Engineer: The target is a helix-turn-helix domain-containing protein from Plantibacter: MPRVARPKLSDDARSALATLGEPVNFAILSRLLEQGPLTRGRIAELVEVNRVTVQDHLETLRELGVIEAHPIQEPDGKRHRYEYVVLEQVVSERYRDLGVELGLDRSRPASK

The starting design is a 66-residue minibinder: ETLEELERRYGGDPYFRQLFSIYRVADFFRRYVRRHGVRFSPELRGFVDQVVDRSRELMREFAAAQ

In silico complex, binder last:
């Protein structure tokens, strides 16, 4: 007899499901883990996706909290460029959130 | 039975759908990591495996209880 788990996922878990499984997002995260920090242009070149589309994905990943944008020194002062880094600990926490929804909890639990 | 068969049979159940969605994301991540080499931390890789295994276990338990 199936036990009613949670009636819904938390907002964080739902967002992580949609975001981390998307192929372009995952390709970006992989490149940042392997070769980061990287600029948007370098990311677009590496994942073979145009810069506008990459920007949309980077914004989504940043809103999820799994990457950060760090400003690069302004050599000419006319425009800002950013390098992106993946926060591996945050990615791990997002997958941990999913595991908790399924009853996986390796820290001291107390959840009921 | 394969998980695809279970999804076809039970995919209308809200609880099963949640489990299947989690499974799909974790399995995709696991397969993507395998395809692109082992550059991820062992902790992250291990935890994704646990999510895949646990979601699969719960789906099979659901089916056995029907």
């Amino acid at each position: 007899m199936p036990r009613v788990a949670r009636p819904k996922l938390s907002d964080d878990a739902r967002s992580a499901l949609a975001t981390l499984g998307e192929p372009v997002n995952f390709a970006i995260l992989s490149r940042l883990l392997e070769q980061g920090p990287l600029t948007r242009g370098r990311i677009a070149e590496l994942v073979e996706v145009n810069r506008v589309t990459v920007q949309d994905h980077l914004e989504t990943l940043r809103e999820l909290g799994v990457i950060e944008a760090h400003p690069i020194q302004e050599p000419d002062g006319k425009r800002h460029r950013y390098e992106y880094v993946v926060l591996e600990q945050v990615v791990s926490e997002r997958y941990r959130d999913l595991g908790v929804e399924l009853g996986l909890d390796r820290s001291r639990p107390a959840s009921k | 039975e394969t998980l695809e068969e279970l999804e076809r049979r039970y995919g209308g159940d809200p609880y099963f759908r949640q489990l299947f969605s989690i499974y799909r994301v974790a399995d995709f991540f696991r397969r993507y990591v395998r395809r692109h080499g082992v550059r991820f931390s062992p902790e992250l890789r291990g935890f994704v495996d646990q999510v895949v295994d646990r979601s699969r276990e719960l789906m099979r338990e659901f089916a056995a209880a029907q």

How does it sit?

Analyst: The binder's second helix lays Q18, I22, V25, F28 and F29 across target L9, L17, F26, Y95 and L102. Its third helix sets L44, F47, R54 and L58 along the target from S92 to L104. All structures and binding effects here are inferred by computation, not measured.

Engineer: Taking that as the baseline, what does the substitution R54W do in the third helix?

Analyst: The candidate is less likely to bind, by the model. Arginine lies against target L102 and L104 and hydrogen-bonds to the L102 backbone. Tryptophan yields no reliable pose, perhaps because a rigid ring cannot reproduce that reach.

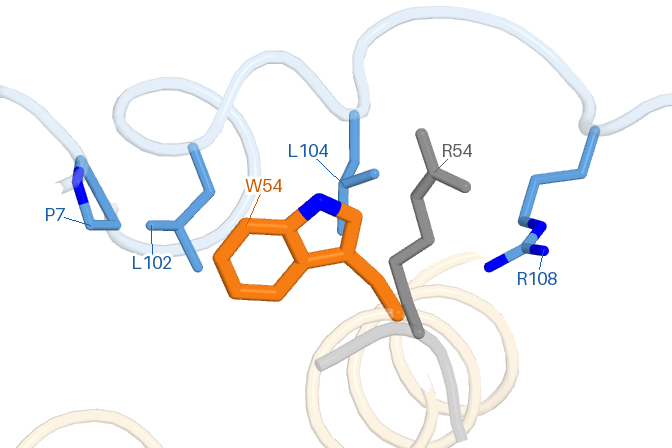
R54W near target L102 and L104, with the old side chain gray, the new one orange and target residues blue. Throughout, dashed lines are the polar contacts of just the one model drawn; only those that persist from model to model count as bonds in the text.

Engineer: And L44Q, on the same helix?

Analyst: Predicted binding is about the same, so leucine stays. Its contact with target S92 gives way to hydrogen bonds with Q89 and S92, and binder Y32 gains one to target E88. Such bonds may only repay the cost of displacing water.

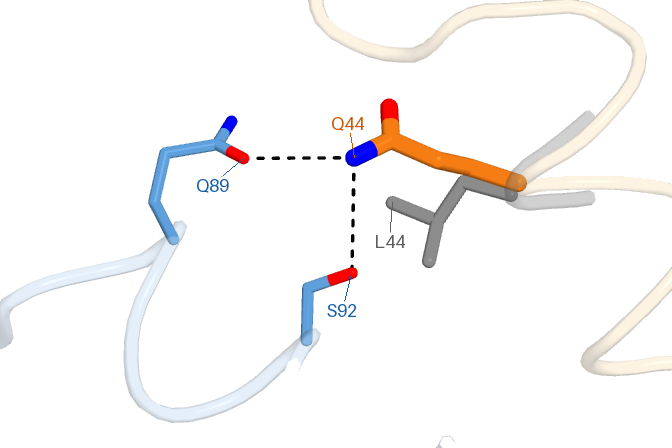
L44Q beside target Q89 and S92, with the old binder laid onto the new pose.

Engineer: What about F29E, in the second helix?

Analyst: By the model, binding becomes less likely. Phenylalanine rests against target Y95, while glutamate leaves the placement uncertain. A charge probably suits this hydrophobic patch poorly.

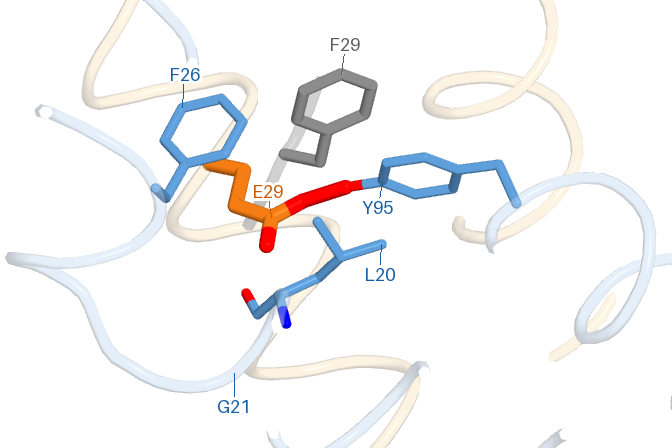
F29E among target L20, G21, F26 and Y95.

Engineer: And F29L?

Analyst: This too is predicted less likely to bind. No dependable pose emerges to replace the ring's contact with target Y95, suggesting that hydrophobicity alone is not enough.

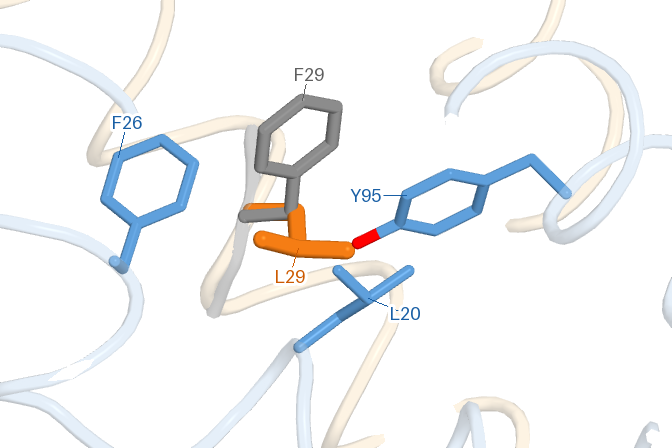
F29L laid onto the earlier design's pose, near target L20, F26 and Y95.

Engineer: What does F29Y do?

Analyst: It leaves the modelled odds level, and F29 stays. Tyrosine keeps target Y95 and also reaches L33 and V91. Together, these substitutions suggest the position needs an aromatic ring.

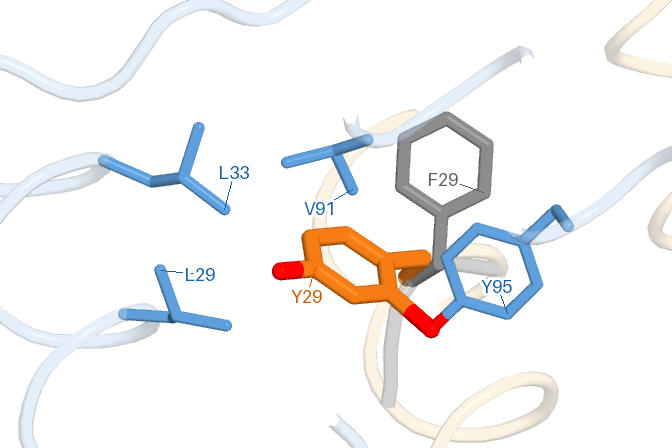
F29Y with target L33, V91 and Y95, the old binder overlaid on the new pose.

Engineer: How does F47I fare, in the third helix?

Analyst: The model makes it far more likely to bind, and it becomes the baseline. Phenylalanine meets target R96 and G99, whereas isoleucine meets Y95 and R96. Binder A26, V38 and L44 also gain contacts with target Y95, L33 and E88, respectively, so removing the ring may let the binder settle closer.

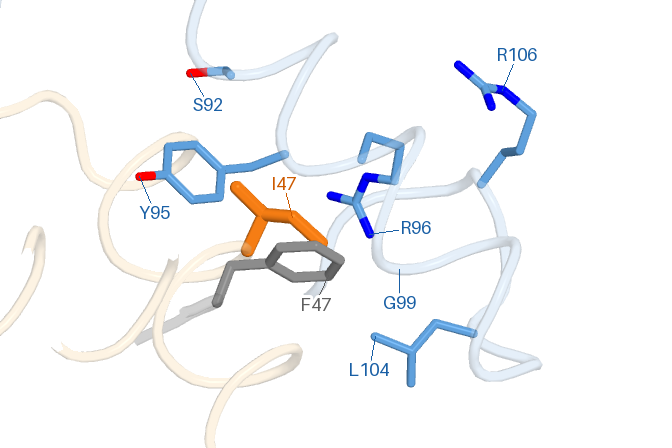
F47I near target Y95, R96 and G99.

Engineer: And F28R, in the second helix?

Analyst: Binding is far more likely by the model, and R28 joins I47 in the baseline. Arginine keeps the contact with target F26 and adds a hydrogen bond to the target's G21 backbone, plausibly using both its greasy stem and polar tip. Binder V25 shifts from target Y95 to G21.

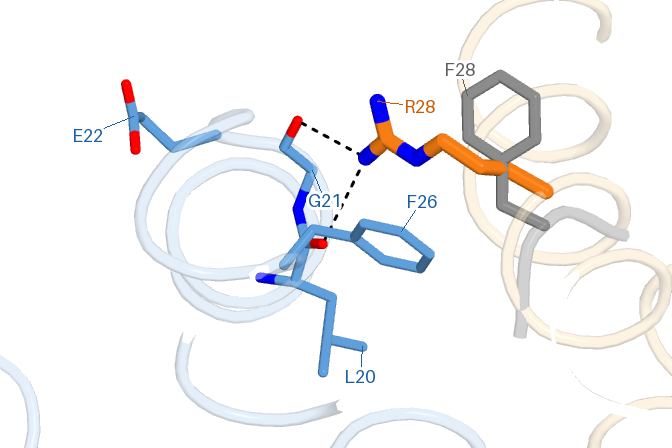
F28R beside target G21 and F26.

Engineer: What about Y32A, a turn further along?

Analyst: That candidate is computed to be less likely to bind. Tyrosine covers target F26 and S30 and hydrogen-bonds to E34; alanine retains only F26. The lost coverage apparently outweighs a new contact between binder I22 and target L9.

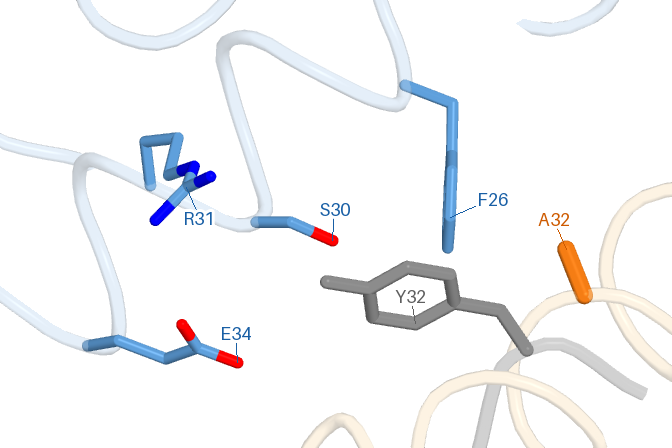
Y32A facing target F26, S30 and E34.

Engineer: What happens with I47A?

Analyst: The predicted likelihood hardly moves, so I47 stays. Isoleucine touches target S92, Y95 and R96, and alanine only R96, while binder V51 picks up target L98. This suggests the earlier gain comes mainly from shedding phenylalanine.

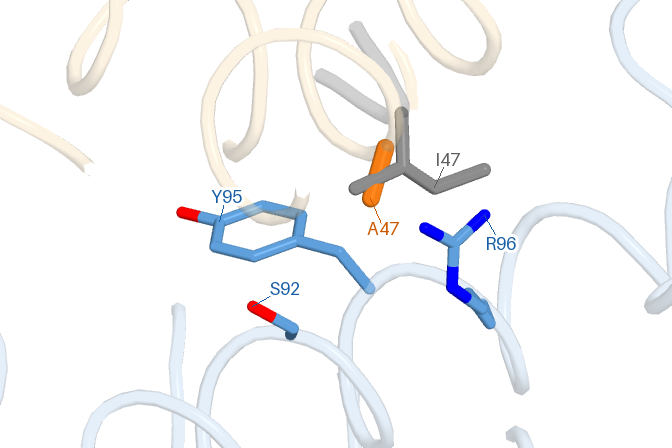
I47A near target S92, Y95 and R96.

Engineer: And E43D, early in the third helix?

Analyst: It is about as likely to bind, by the model, and is not kept. Glutamate grazes target S92, while aspartate forms a salt bridge with target R96. Competition from water may limit that pair's value.

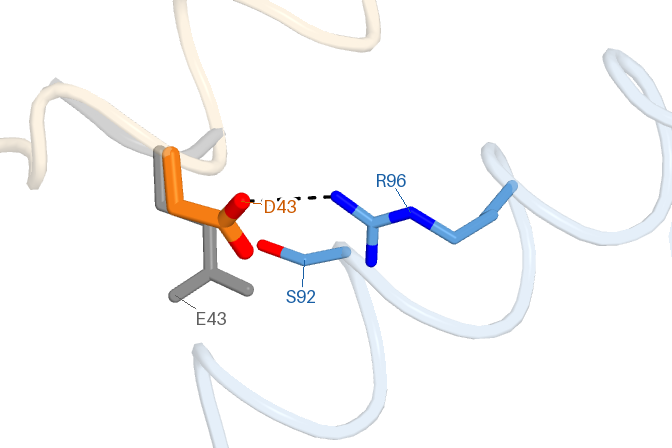
E43D with target S92 and R96.

Engineer: What about V38A, in the loop between these helices?

Analyst: The model sees little difference, and valine stays. It leans on target L33 and E34, whereas alanine has no lasting contact, so that packing seems dispensable.

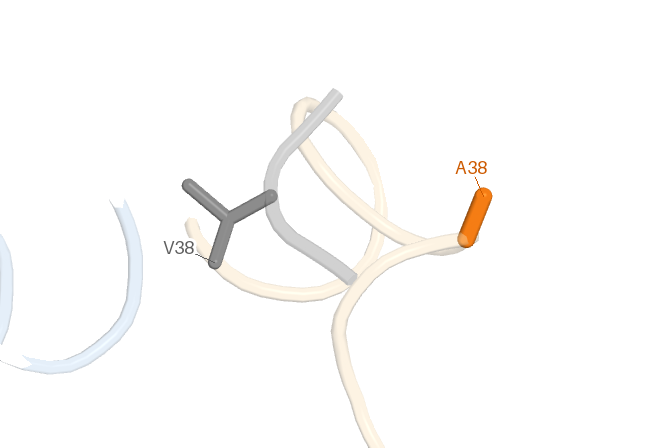
V38A with the old binder laid onto the new pose and no target residue close enough to draw.

Engineer: How about A26L, in the second helix?

Analyst: It is far less likely to bind, according to the model. Either residue touches target Y95, but binder R28 loses its bond to target G21 and binder F29 loses target L33. Binder I22 and F62 gain target L9 and R6, respectively, suggesting that the extra bulk tilts the binder.

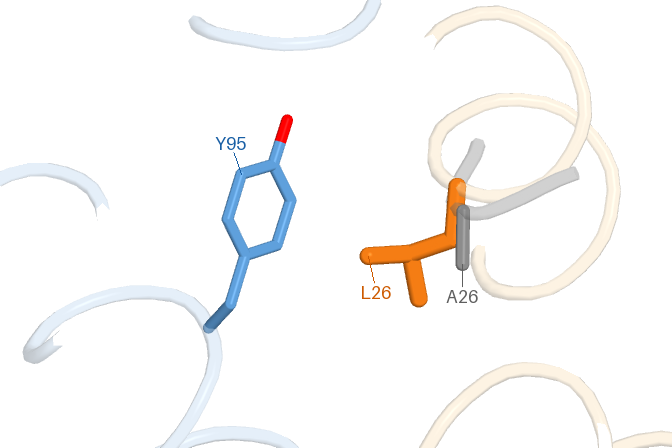
A26L against target Y95.

Engineer: And Y32F?

Analyst: The computed chance of binding holds steady, and tyrosine stays. Phenylalanine covers target F26, S30, L33 and E34 without the hydrogen bond to E34, and binder R28 loses its bond to target G21. Given the alanine result, the ring seems to matter more than the hydroxyl.

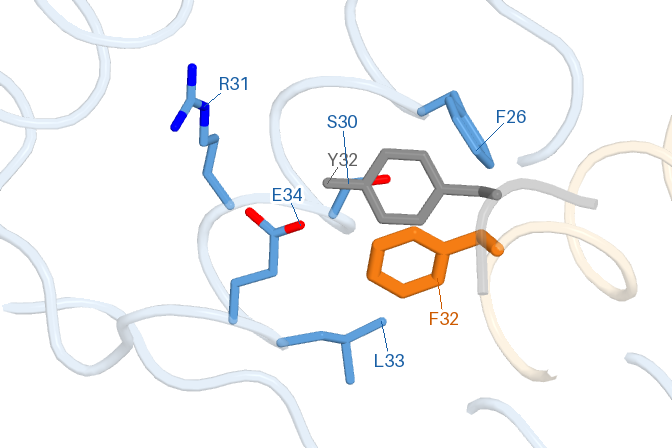
Y32F among target F26, S30, L33 and E34.

Engineer: What does I22Y do, earlier in that helix?

Analyst: It makes binding far less likely in the model. Isoleucine fits against target L98 and L102. Tyrosine adds target L9, L17 and E101, while binder V38 loses target E34. The ring touches more, but probably crowds a site sized for something smaller.

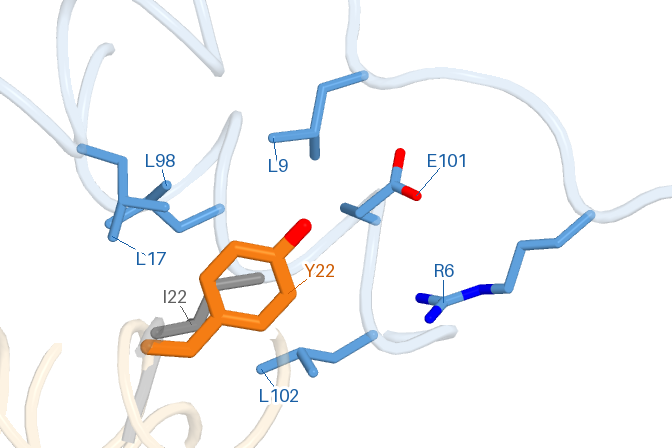
I22Y among target L9, L17, L98, E101 and L102.

Engineer: And nearby L19S?

Analyst: The prediction is essentially unchanged, so leucine stays. Both residues only brush target L102, which may explain the tolerance for a small polar group.

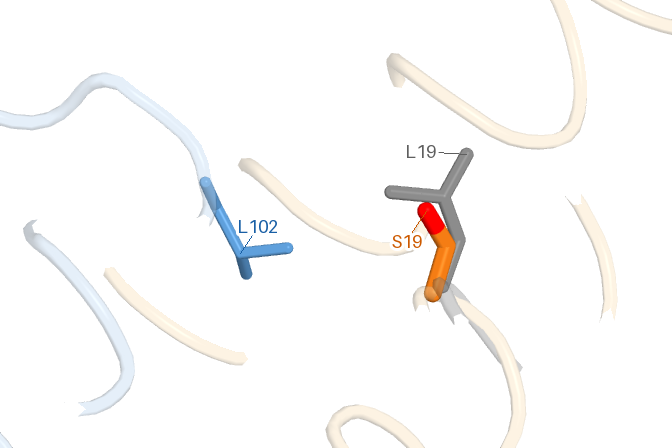
L19S near target L102.

Engineer: What about F40I, in the loop?

Analyst: This candidate is more likely to bind, by the model, and becomes the baseline. Phenylalanine rests on target L33, while isoleucine merely skims target E88, which hardly explains the gain. The benefit may be indirect: binder Y32 and H36 gain packing against target E34, and binder E43 against target S92.

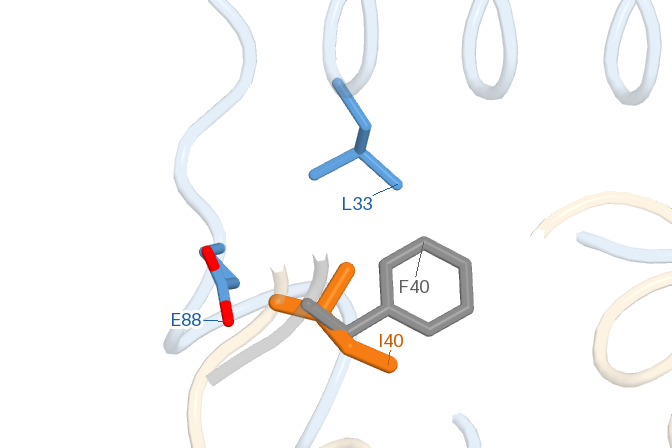
F40I with target L33 and E88.

Engineer: How does I47L compare?

Analyst: Its modelled prospects are similar, and isoleucine stays. Leucine keeps target R96 and trades Y95 for S92. Binder H36 gains a hydrogen bond to target E34 and binder S55 meets target L102, but binder E43 loses target S92. Various aliphatic side chains seem acceptable here.

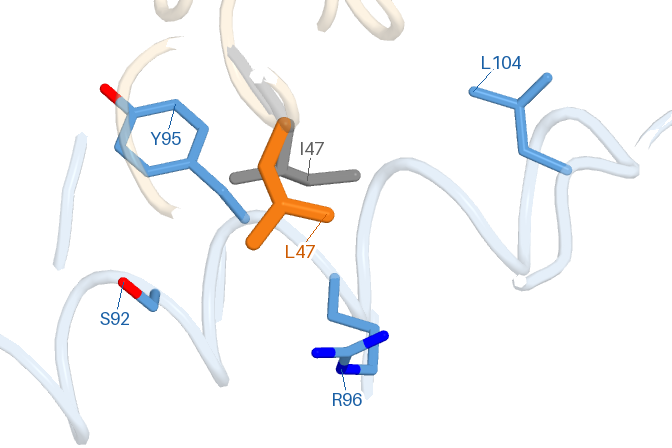
I47L beside target S92, Y95 and R96.

Engineer: And V38L, in the loop?

Analyst: Binding is predicted to be about equally likely, so the baseline stands. Leucine meets target L33 and E34 as valine does, while binder Y32 loses its packing against E34. Size appears to matter little from alanine to leucine.

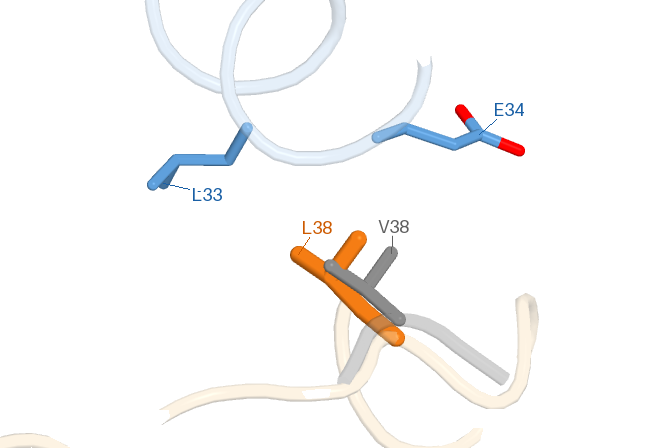
V38L beside target L33 and E34.

Engineer: What about Y15A, near the start of the second helix?

Analyst: The model finds no clear change, and tyrosine stays. Its contact with target R6 fades to a light touch with alanine, while binder A26 gains target Y95. This ring seems to contribute little.

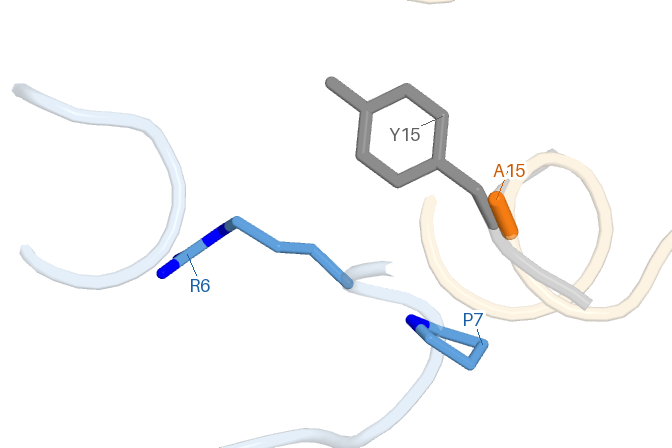
Y15A near target R6 and P7.

Engineer: Which design comes out best overall?

Analyst: The one carrying F28R, F40I and F47I, which has a confidently predicted interface and is far more likely to bind than the start, by the model: ETLEELERRYGGDPYFRQLFSIYRVADRFRRYVRRHGVRISPELRGIVDQVVDRSRELMREFAAAQ

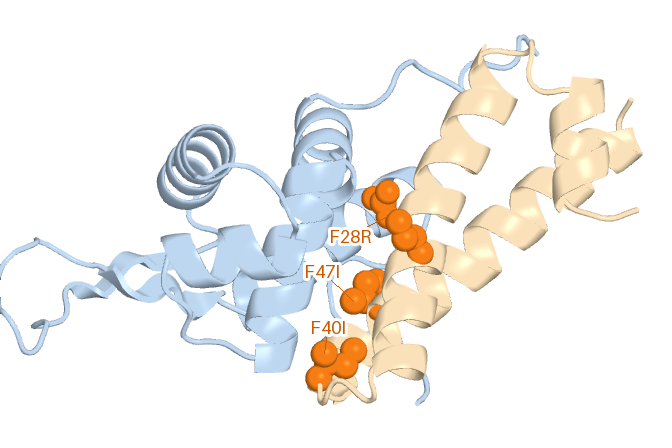
The whole final complex, with the target pale blue, the binder pale orange and the side chains changed by F28R, F40I and F47I as orange spheres.

Engineer: So what does this target want from a binder?

Analyst: The predictions favor a closely fitted, largely hydrophobic face. On the binder, that means aromatic rings at 29 and 32, against target Y95 and F26, and arginines at 28 and 54, which can both pack and reach the target backbone at G21 and L102. They favor compact residues at binder 22 and 26, namely isoleucine against target L98 and L102 and alanine near target Y95. Binder 47 does well with an aliphatic side chain beside target R96, and loop position 40 with isoleucine. Binder positions 15, 19, 38, 43 and 44 tolerate the substitutions tried.

The predictions argue against tyrosine at binder 22, leucine at 26, tryptophan at 54, phenylalanine at 28, 40 or 47, and removing the ring at 29 or 32. Fit appears to matter more than simply adding contacts.